Engineer: The target is a bacterial restriction endonuclease subunit S, possibly just one domain, with this sequence: MSHINDLLNRLCPEGVERRPIGDWADLVRGHSMPKTDFTTTGVGAIHYGQIYTYYGTWTTQTISHVAAETAARLAKVNPGDLIITNTSENLNDVGKAVAWLGPQQIVTGGHASVLKHSQDPKFLAYWFQTPDFALQKRSLATGTKVIDVSAANLTKISVPLPPLDVQRAIADILDTFAKLEAELEAELRSRRAQYRHYRDELFTFREREREREREMGDHG

The starting design is a 64-residue minibinder: SILEEFKEALKRAKKSPPEDNEVYFIQLEKMFKRFKKSFKELADSLFGGDSDSVFFLIFEFLDF

In silico complex, binder last:
């Protein structure tokens, strides 16, 4: 206890400072990148819709690409940047973030902002999943059918920023749990498919038994 | 640790034979719900907890 308290006091001697995003990062709104711009190969690209449907907390690869000439006019995403959605159909989803951790510069499109920062990217990406962020974005979101949280309003979000070593330790812990969660989910999905298969075979067998009983009992 | 508990449960799950699927599936769903609740509580403590809460979690994972 005392040794651990001493370590925390050395790492966070004055408590954890909270700072608005605008004080320590830049947010760059993306430019239109319709899905018709996608190519089989080229510069990696993350479309805001894919953040809702494909990507988790962080990624090192993209499922889509654009031609180099198209990429030249789009917002650039460097290793360690986050991509944060500005637009959604509902408040719970808007502001979903993905940390880009691949080695190459990629691009993103409209309805998303690129967060350029010098913090731990996994720490930030996990923080955007917290109730703290959800509460703060509620007062900053606009619209009813199409919910928007602007880049300018995102800069007002206050983030707890412990020292970088603490950020990395927190991110490592959460990442370990997230990997195990993914493994458990995959196993559950596999077993659910096996269970449905057995149930469907049993149902088919019972339907055939009921038919045979009706045919044998038919005295019509 | 709670992490080791879930890792061992997953290892047992992968070895379970198909003929036990109904009981195993129910147990796996319960375990997954417990894990998600524990994961949410961990994340809440790491980001929103006081120094003592964050301290205990970091210590458990860093093997001090």
């Amino acid at each position: 206890m005392s040794h651990i308290n001493d370590l925390l006091n050395r790492l966070c001697p004055e408590g954890v400072e909270r700072r608005p995003i605008g004080d320590w990062a830049d947010l760059v709104r993306g430019h239109s990148m319709p899905k018709t711009d996608f190519t089989t190969t080229g510069v990696g690209a993350i479309h805001y819709g894919q953040i809702y449907t494909y990507y988790g907390t962080w990624t090192t690869q993209t499922i889509s690409h654009v031609a180099a000439e198209t990429a030249a006019r789009l917002a650039k995403v460097n290793p360690g940047d986050l991509i944060i959605t500005n637009t959604s159909e509902n408040l719970n989803d808007v502001g979903k973030a993905v940390a880009w951790l691949g080695p190459q510069q990629i691009v993103t499109g409209g309805h998303a902002s690129v967060l350029k920062h010098s913090q731990d990217p996994k720490f930030l990406a996990y923080w955007f999943q917290t109730p703290d962020f959800a509460l703060q974005k509620r007062s900053l979101a606009t619209g009813t059918k199409v919910i928007d949280v602007s880049a300018a309003n995102l800069t007002k979000i206050s983030v707890p920023l412990p020292p970088l070593d603490v950020q990395r330790a927190i991110a490592d812990i959460l990442d370990t749990f997230a990997k195990l969660e993914a493994e458990l989910e995959a196993e559950l999905r596999s077993r659910r498919a096996q269970y449905r298969h057995y149930r469907d075979e049993l149902f088919t067998f019972r339907e055939r038994e009921r038919e045979r009983e009706r045919e044998m009992g038919d005295h019509g | 640790s709670i992490l080791e508990e879930f890792k061992e449960a997953l290892k047992r799950a992968k070895k379970s034979p198909p003929e036990d699927n109904e009981v195993y599936f129910i147990q796996l769903e319960k375990m997954f719900k417990r894990f998600k609740k524990s994961f949410k509580e961990l994340a809440d403590s790491l980001f929103g907890g006081d120094s003592d809460s964050v301290f205990f979690l970091i210590f458990e994972f860093l093997d001090f």

Where does it sit?

Analyst: Mainly along a target helix running from Ile170 to Tyr198, where hydrophobic residues such as Phe177, Leu184 and Leu188 lie among glutamates and arginines. It also reaches the target's Phe123, Trp127 and N-terminal helix. Every structure and outcome here is computed, not measured.

Engineer: Each design mutates the parent, meaning the best binder so far. Is the Leu10Arg, Phe25Glu, Phe32His design predicted to bind more poorly?

Analyst: Yes, more poorly, with no reliable placement. In the parent, these residues cover the target's Leu184 and Leu188. Charged or polar replacements probably shield those leucines less well.

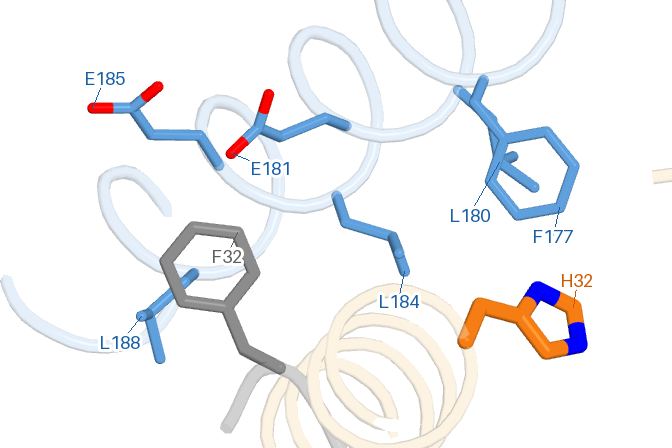
Phe32His overlaid on the parent's pose near target Leu184 and Leu188, with the old side chain gray, the new orange and target residues blue. In every panel, a dashed line is a polar contact in that particular model; the description keeps to bonds found in a majority of the models.

Engineer: Rate Leu3Met, Pro18Gln, Phe25Leu and Phe56Ile for predicted affinity.

Analyst: Negative, most likely, and the docking is uncertain. Binder positions 18 and 56 had little or no contact, but Leu3 lay against target Phe177, and Phe25 against Leu188, Arg191 and Arg192. A leucine may cover those long arginine stems less fully than a ring.

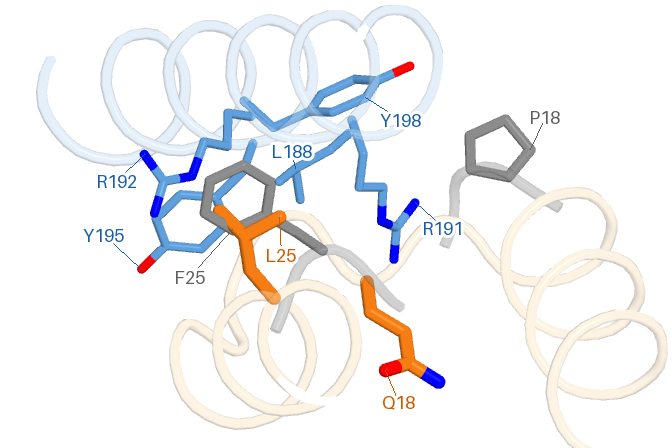
Phe25Leu and Pro18Gln near target Leu188, Arg191 and Tyr198.

Engineer: Are Leu3Asp, Phe25Trp, Phe32Val and Phe35Leu deleterious to binding?

Analyst: Yes, deleterious in the prediction, which finds no dependable pose. Aspartate brings charge beside target Phe177, while all three mutated phenylalanines, which lined the long helix, change size. Any of these could spoil the fit.

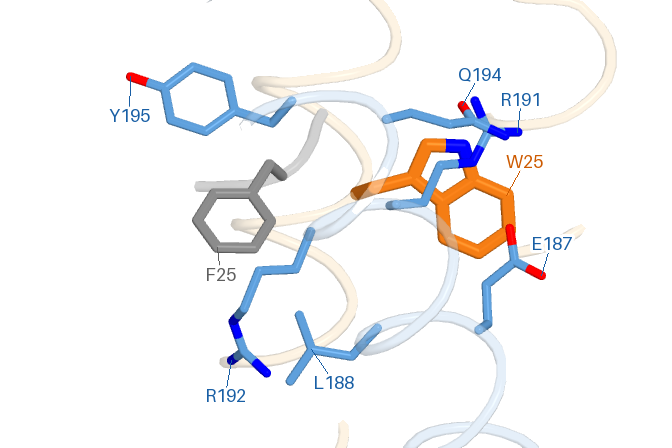
Phe25Trp overlaid on the parent's pose near target Leu188, Arg191 and Arg192.

Engineer: Do Phe6Pro, Asn21His, Glu22Ala and Asp44Pro push affinity up or down?

Analyst: Down, by prediction, with the binding mode unresolved. The binder's Asn21 hydrogen-bonded to target Arg191, and its Glu22 rested on Tyr195. Positions 6 and 44 only grazed the target, but both are helical, and proline can break a helix.

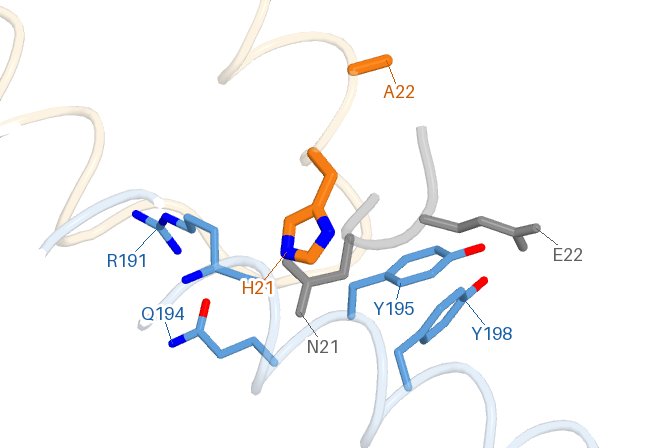
Asn21His and Glu22Ala near target Arg191 and Tyr195.

Engineer: What is the expected affinity change for Phe35Val with Gly49Phe?

Analyst: An increase, so this becomes the parent. The binder's Gly49 made no lasting contact, whereas Phe49 reaches from its loop to target Val16, Pro160, Pro162 and Ile170. Burying that hydrophobic patch plausibly outweighs the packing on target Phe177 and Leu184 that position 35 gives up.

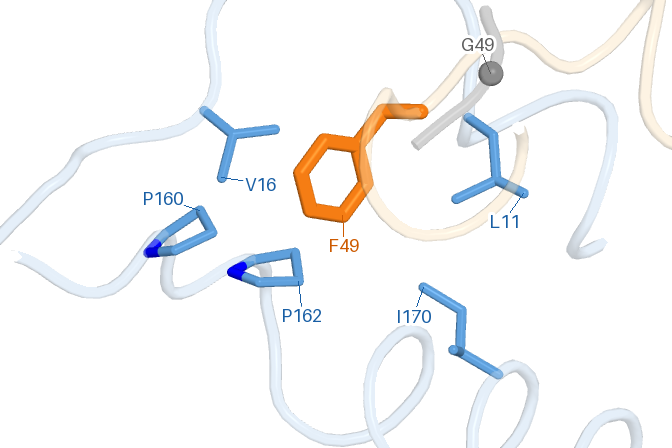
Gly49Phe near target Val16, Pro160, Pro162 and Ile170, with the old binder overlaid on the new pose.

Engineer: Is the design with Pro18Met, Glu22Met, Lys40Val and Phe49Trp a poorer binder?

Analyst: Yes, predicted to be far poorer, with no trustworthy placement. Tryptophan may be too bulky for the patch Phe49 occupies. However, the binder's Pro18 and Glu22 also touched target Tyr198 and Tyr195, so the cause is unclear.

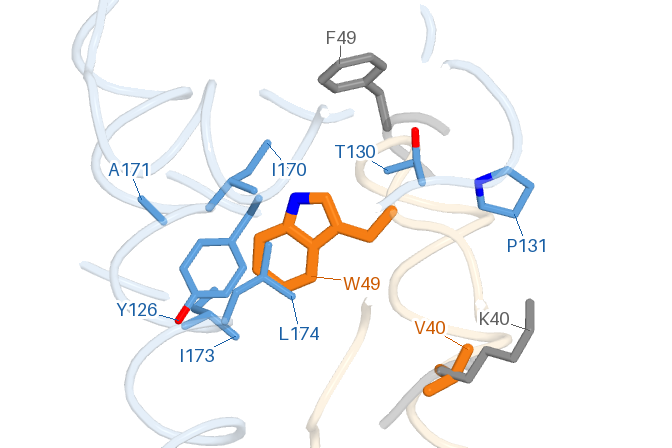
Phe49Trp and Lys40Val overlaid on the parent's pose near target Pro131 and Ile170.

Engineer: How would you rate Asn21Gln, Phe39Leu and Ala43Leu?

Analyst: Strongly negative, most likely, and no pose is convincing. The binder's Phe39 lay on target Leu174, Phe177 and Ala178, and Ala43 skimmed Leu174, where a leucine might crowd. The longer Gln21 could also misplace the hydrogen bond to target Arg191.

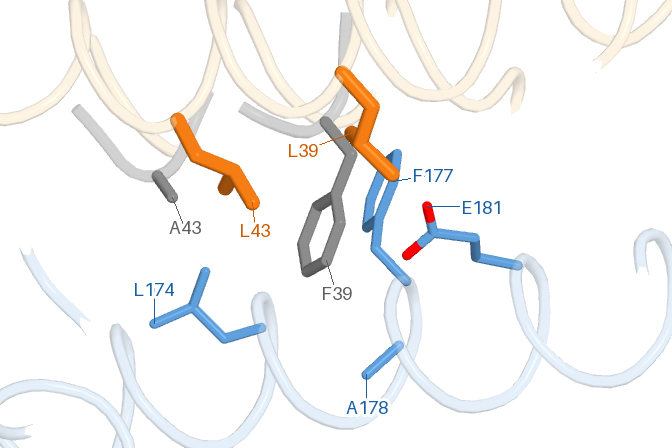
Phe39Leu and Ala43Leu overlaid on the parent's pose near target Leu174 and Phe177.

Engineer: Are Glu19Lys, Glu22Pro, Met31Leu and Ser51Pro deleterious?

Analyst: No, they are predicted to be advantageous, and all carry forward. Pro22 adds target Tyr198 to its Tyr195 contact, Leu31 meets Leu184 where methionine had no steady partner, and position 51 moves from target Leu11 to Cys12. Lys19 contributes little contact. Both prolines sit near the starts of binder helices, where proline usually fits well.

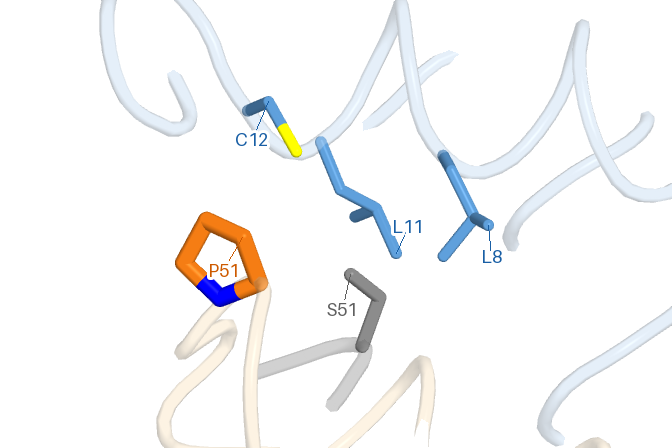
Ser51Pro near target Leu8, Leu11 and Cys12.

Engineer: Which way do Leu31Tyr, Phe32Leu, Pro51Ile and Phe61Met push affinity?

Analyst: Sharply down, in the model. Tyr31 still meets target Leu184, but Leu32 no longer reaches Leu188, and Met61 keeps Phe177 while losing Ile173 and Thr176. Ile51 shifts from target Cys12 to Leu8. Thinner coverage of the long helix is a plausible cause, despite a new salt bridge from binder Lys36 to target Glu185.

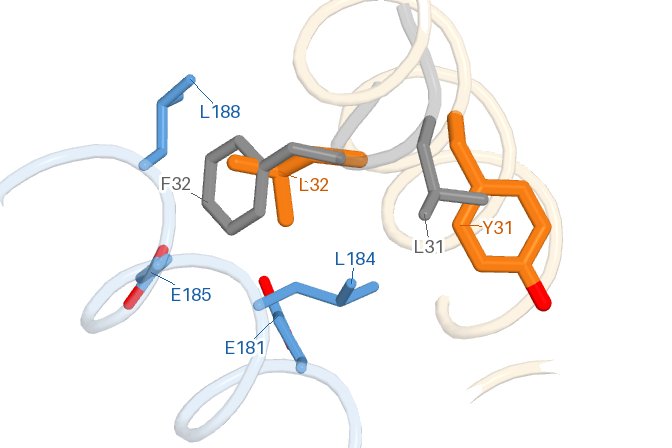
Phe32Leu and Leu31Tyr near target Leu184 and Leu188.

Engineer: What change is expected from Pro22Ala, Leu31Phe, Asp44Lys and Phe47His?

Analyst: A large decrease, without a settled pose. The binder's Phe47 nestled among target Phe123, Tyr126, Trp127, Thr130, Ile170 and Leu174, a largely nonpolar pocket that probably suits histidine poorly. Alanine also offers the target's tyrosines less surface than Pro22.

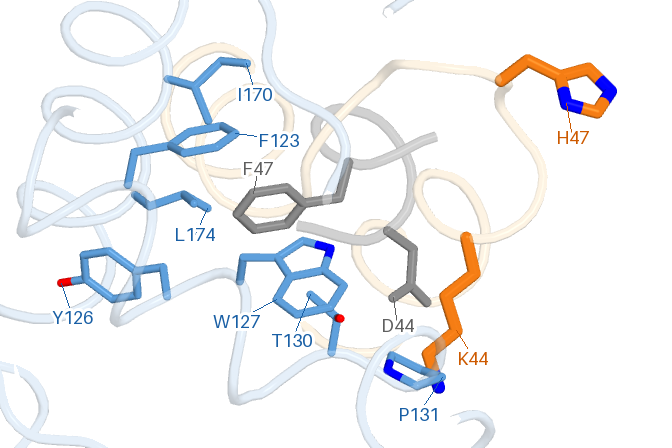
Phe47His and Asp44Lys overlaid on the parent's pose near target Phe123, Trp127 and Pro131.

Engineer: Is the Leu31Asn, Phe32Tyr, Leu46Met, Phe47Tyr design a poorer binder?

Analyst: Yes, much poorer by prediction, and it cannot be placed reliably. Tyr47 would bring a hydroxyl into that same pocket, and Asn31 an amide against target Leu184. Met46 also replaces a leucine fitted against target Ile170, Ile173 and Leu174.

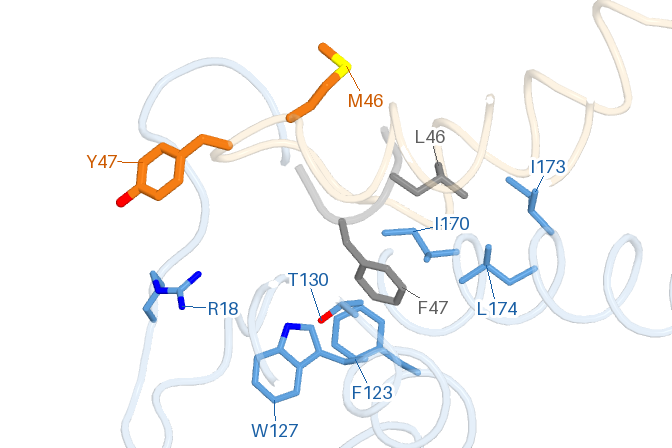
Phe47Tyr and Leu46Met overlaid on the parent's pose near target Phe123, Trp127 and Ile173.

Engineer: Rate Lys14Asn, Val35Glu, Phe39Ile and Phe47Leu.

Analyst: Very negative, most likely, with the docking in doubt. Asn14 cannot keep lysine's salt bridge to target Glu183. Val35 has come to rest on target Glu181 and Leu184, so glutamate there risks repulsion. Leu47 stays hydrophobic but may underfill the pocket.

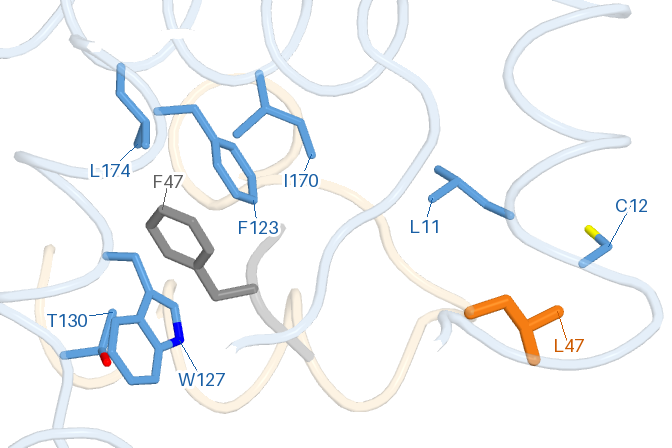
Phe47Leu overlaid on the parent's pose near target Phe123, Trp127 and Leu174.

Engineer: Do Leu10Phe, Leu28Met, Phe39Tyr and Leu42Met harm binding?

Analyst: Yes, severely in the prediction, and no clear pose emerges. All four original residues lay along the long helix, including Leu28 on target Leu188 and Leu42 on Ile173 and Phe177. These are conservative swaps, and the contacts don't reveal which matters.

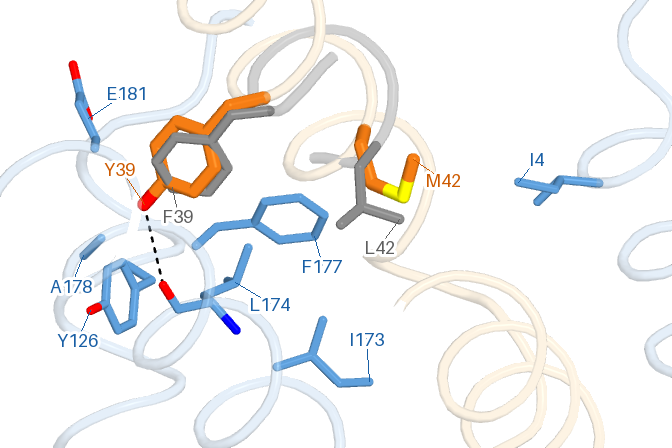
Phe39Tyr and Leu42Met near target Ile173, Leu174 and Phe177.

Engineer: Do Asn21Ser, Tyr24Gln, Phe39Lys and Phe55Ser move affinity up or down?

Analyst: Up, as modelled, giving a new parent. Lys39 loses the ring's contact with target Leu174, but its stem still lies on Phe177 and Ala178 while its amine forms a salt bridge with Glu181. Leucine, isoleucine and tyrosine offered no such charge, which may be the difference. Ser21 also hydrogen-bonds to target Gln194, Gln24 brushes Arg191, and Ser55 trades Leu8 for Asn5, so no single mutation earns the credit.

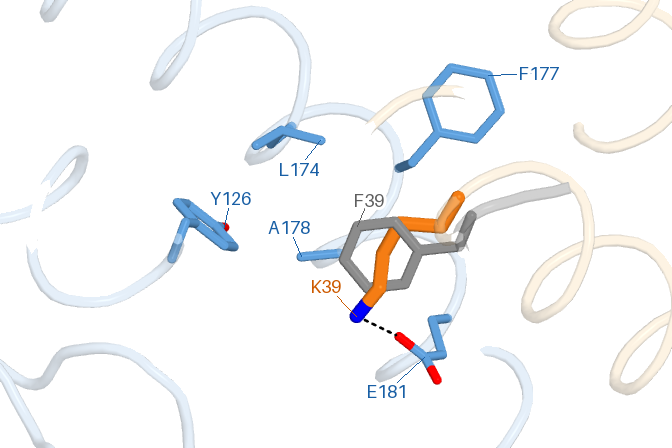
Phe39Lys near target Phe177, Ala178 and Glu181.

Engineer: What is the expected change for Leu10Phe, Ala13Leu and Val54Ile?

Analyst: An increase, and these are kept. Phe10 extends leucine's coverage of target Glu183 and Leu184 to Leu180 and Glu187. Leu13 retains the backbone hydrogen bond to target Arg191, while Ile54 touches Ile4 and Leu8 more lightly than valine did. The broader ring may explain the gain; its earlier loss came with other mutations and another parent.

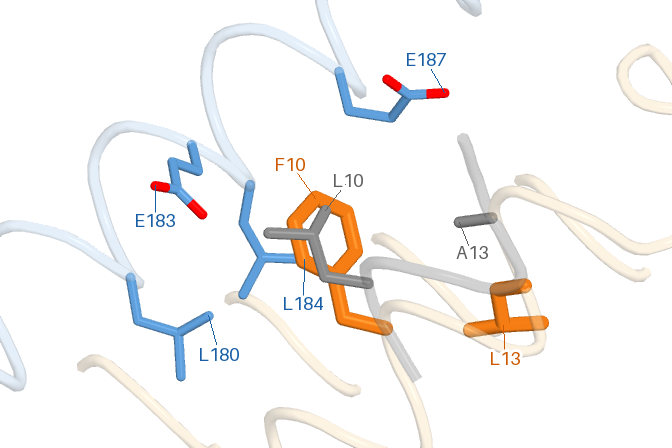
Leu10Phe and Ala13Leu near target Leu180, Glu183, Leu184 and Glu187.

Engineer: Is the Phe10Lys, Phe32Tyr, Pro51Lys, Ile54Val design a poorer binder?

Analyst: Yes, predicted poorer. Lys10 gains a salt bridge to target Glu183 but abandons Leu180, Leu184 and Glu187, apparently a bad trade. Lys51 loses proline's backbone hydrogen bond to target Asn5. Tyr32 keeps the same partners, and Val54 packs on target Leu8.

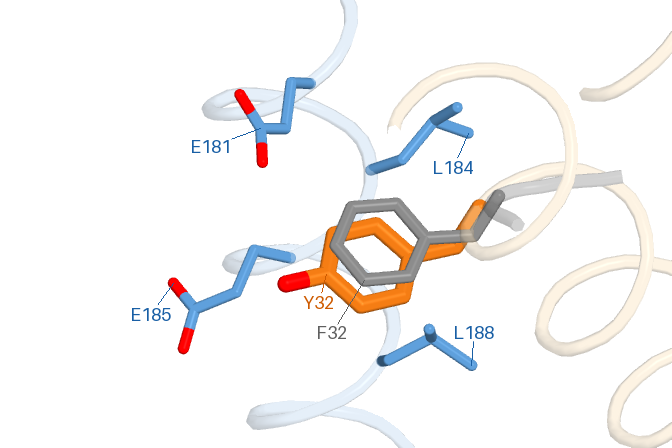
Phe32Tyr near target Glu181, Leu184, Glu185 and Leu188.

Engineer: How do Leu3Val, Lys19Glu, Glu29Asp and Leu31Thr rate?

Analyst: Strongly negative, most likely. Val3 still meets target Phe177, but the shorter Asp29 and Thr31 only skim Leu188 and Leu184, and the binder's Phe10 slips off target Leu180. Looser packing may contribute, though these modest shifts don't fully explain so large a drop.

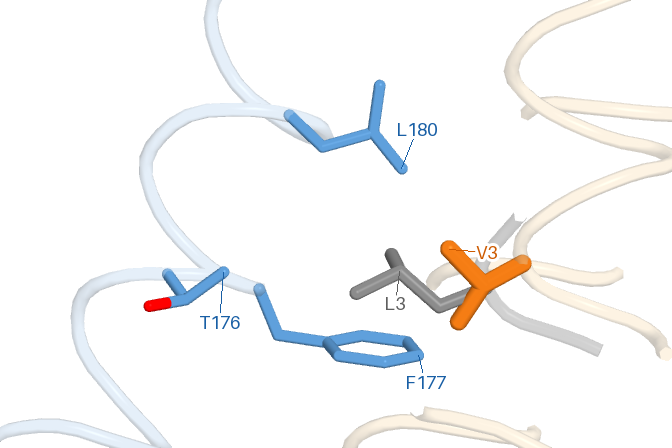
Leu3Val near target Thr176, Phe177 and Leu180.

Engineer: Are Phe10Val, Leu31Glu, Phe32Gly and Phe47Gln deleterious?

Analyst: Yes, heavily so in the prediction, with no credible pose. The first three strip hydrophobic cover from target Leu184, and glycine may weaken the binder's helix. Gln47 would put a polar group in the pocket by target Trp127.

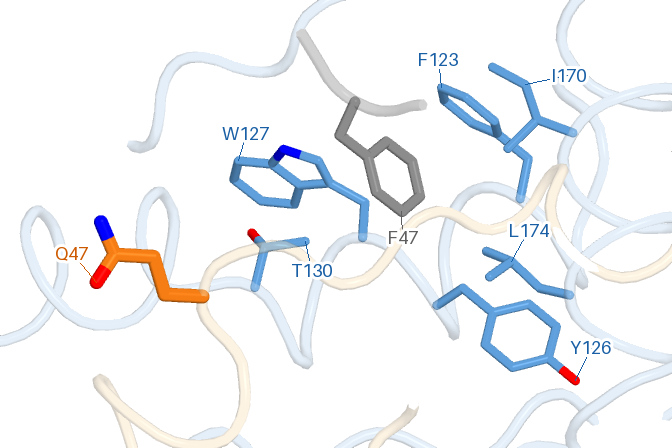
Phe47Gln overlaid on the parent's pose near target Phe123, Tyr126 and Trp127.

Engineer: Which design comes out best overall?

Analyst: The one that added Leu10Phe, Ala13Leu and Val54Ile. It has a confidently modelled interface and is predicted to bind far better than the start: SILEEFKEAFKRLKKSPPKDSPVQFIQLEKLFKRVKKSKKELADSLFGFDPDSISFLIFEFLDF

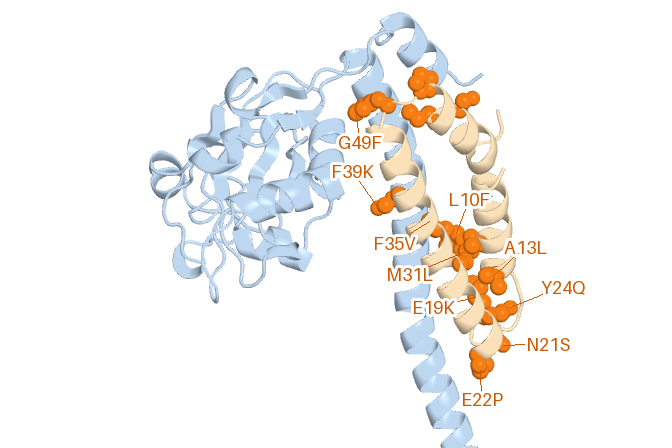
The final complex, with the target pale blue, the binder pale orange and side chains that differ from the start as orange spheres.

Engineer: So what does this target want from a binder?

Analyst: The predictions favor continuous hydrophobic cover along its long helix: binder Phe10, Leu31 and Phe32 around target Leu184, Phe25 and Leu28 on Leu188, and Leu42 and Leu46 around Ile173. They favor phenylalanine at binder position 47, in the pocket by target Trp127, and at 49, against target Pro160 and Pro162. Prolines suit the binder's helix starts at 22 and 51. Charge seems useful where packing survives, as with binder Lys39 pairing with target Glu181, and hydrogen bonds to target Arg191 and Asn5 complete the interface.

They disfavor shrinking the central hydrophobic residues or making them polar, putting proline inside a helix, and trading broad packing for a salt bridge. Every design replacing binder Phe25, Phe32 or Phe47 fares worse, but each carries other mutations too, so these preferences remain inferences.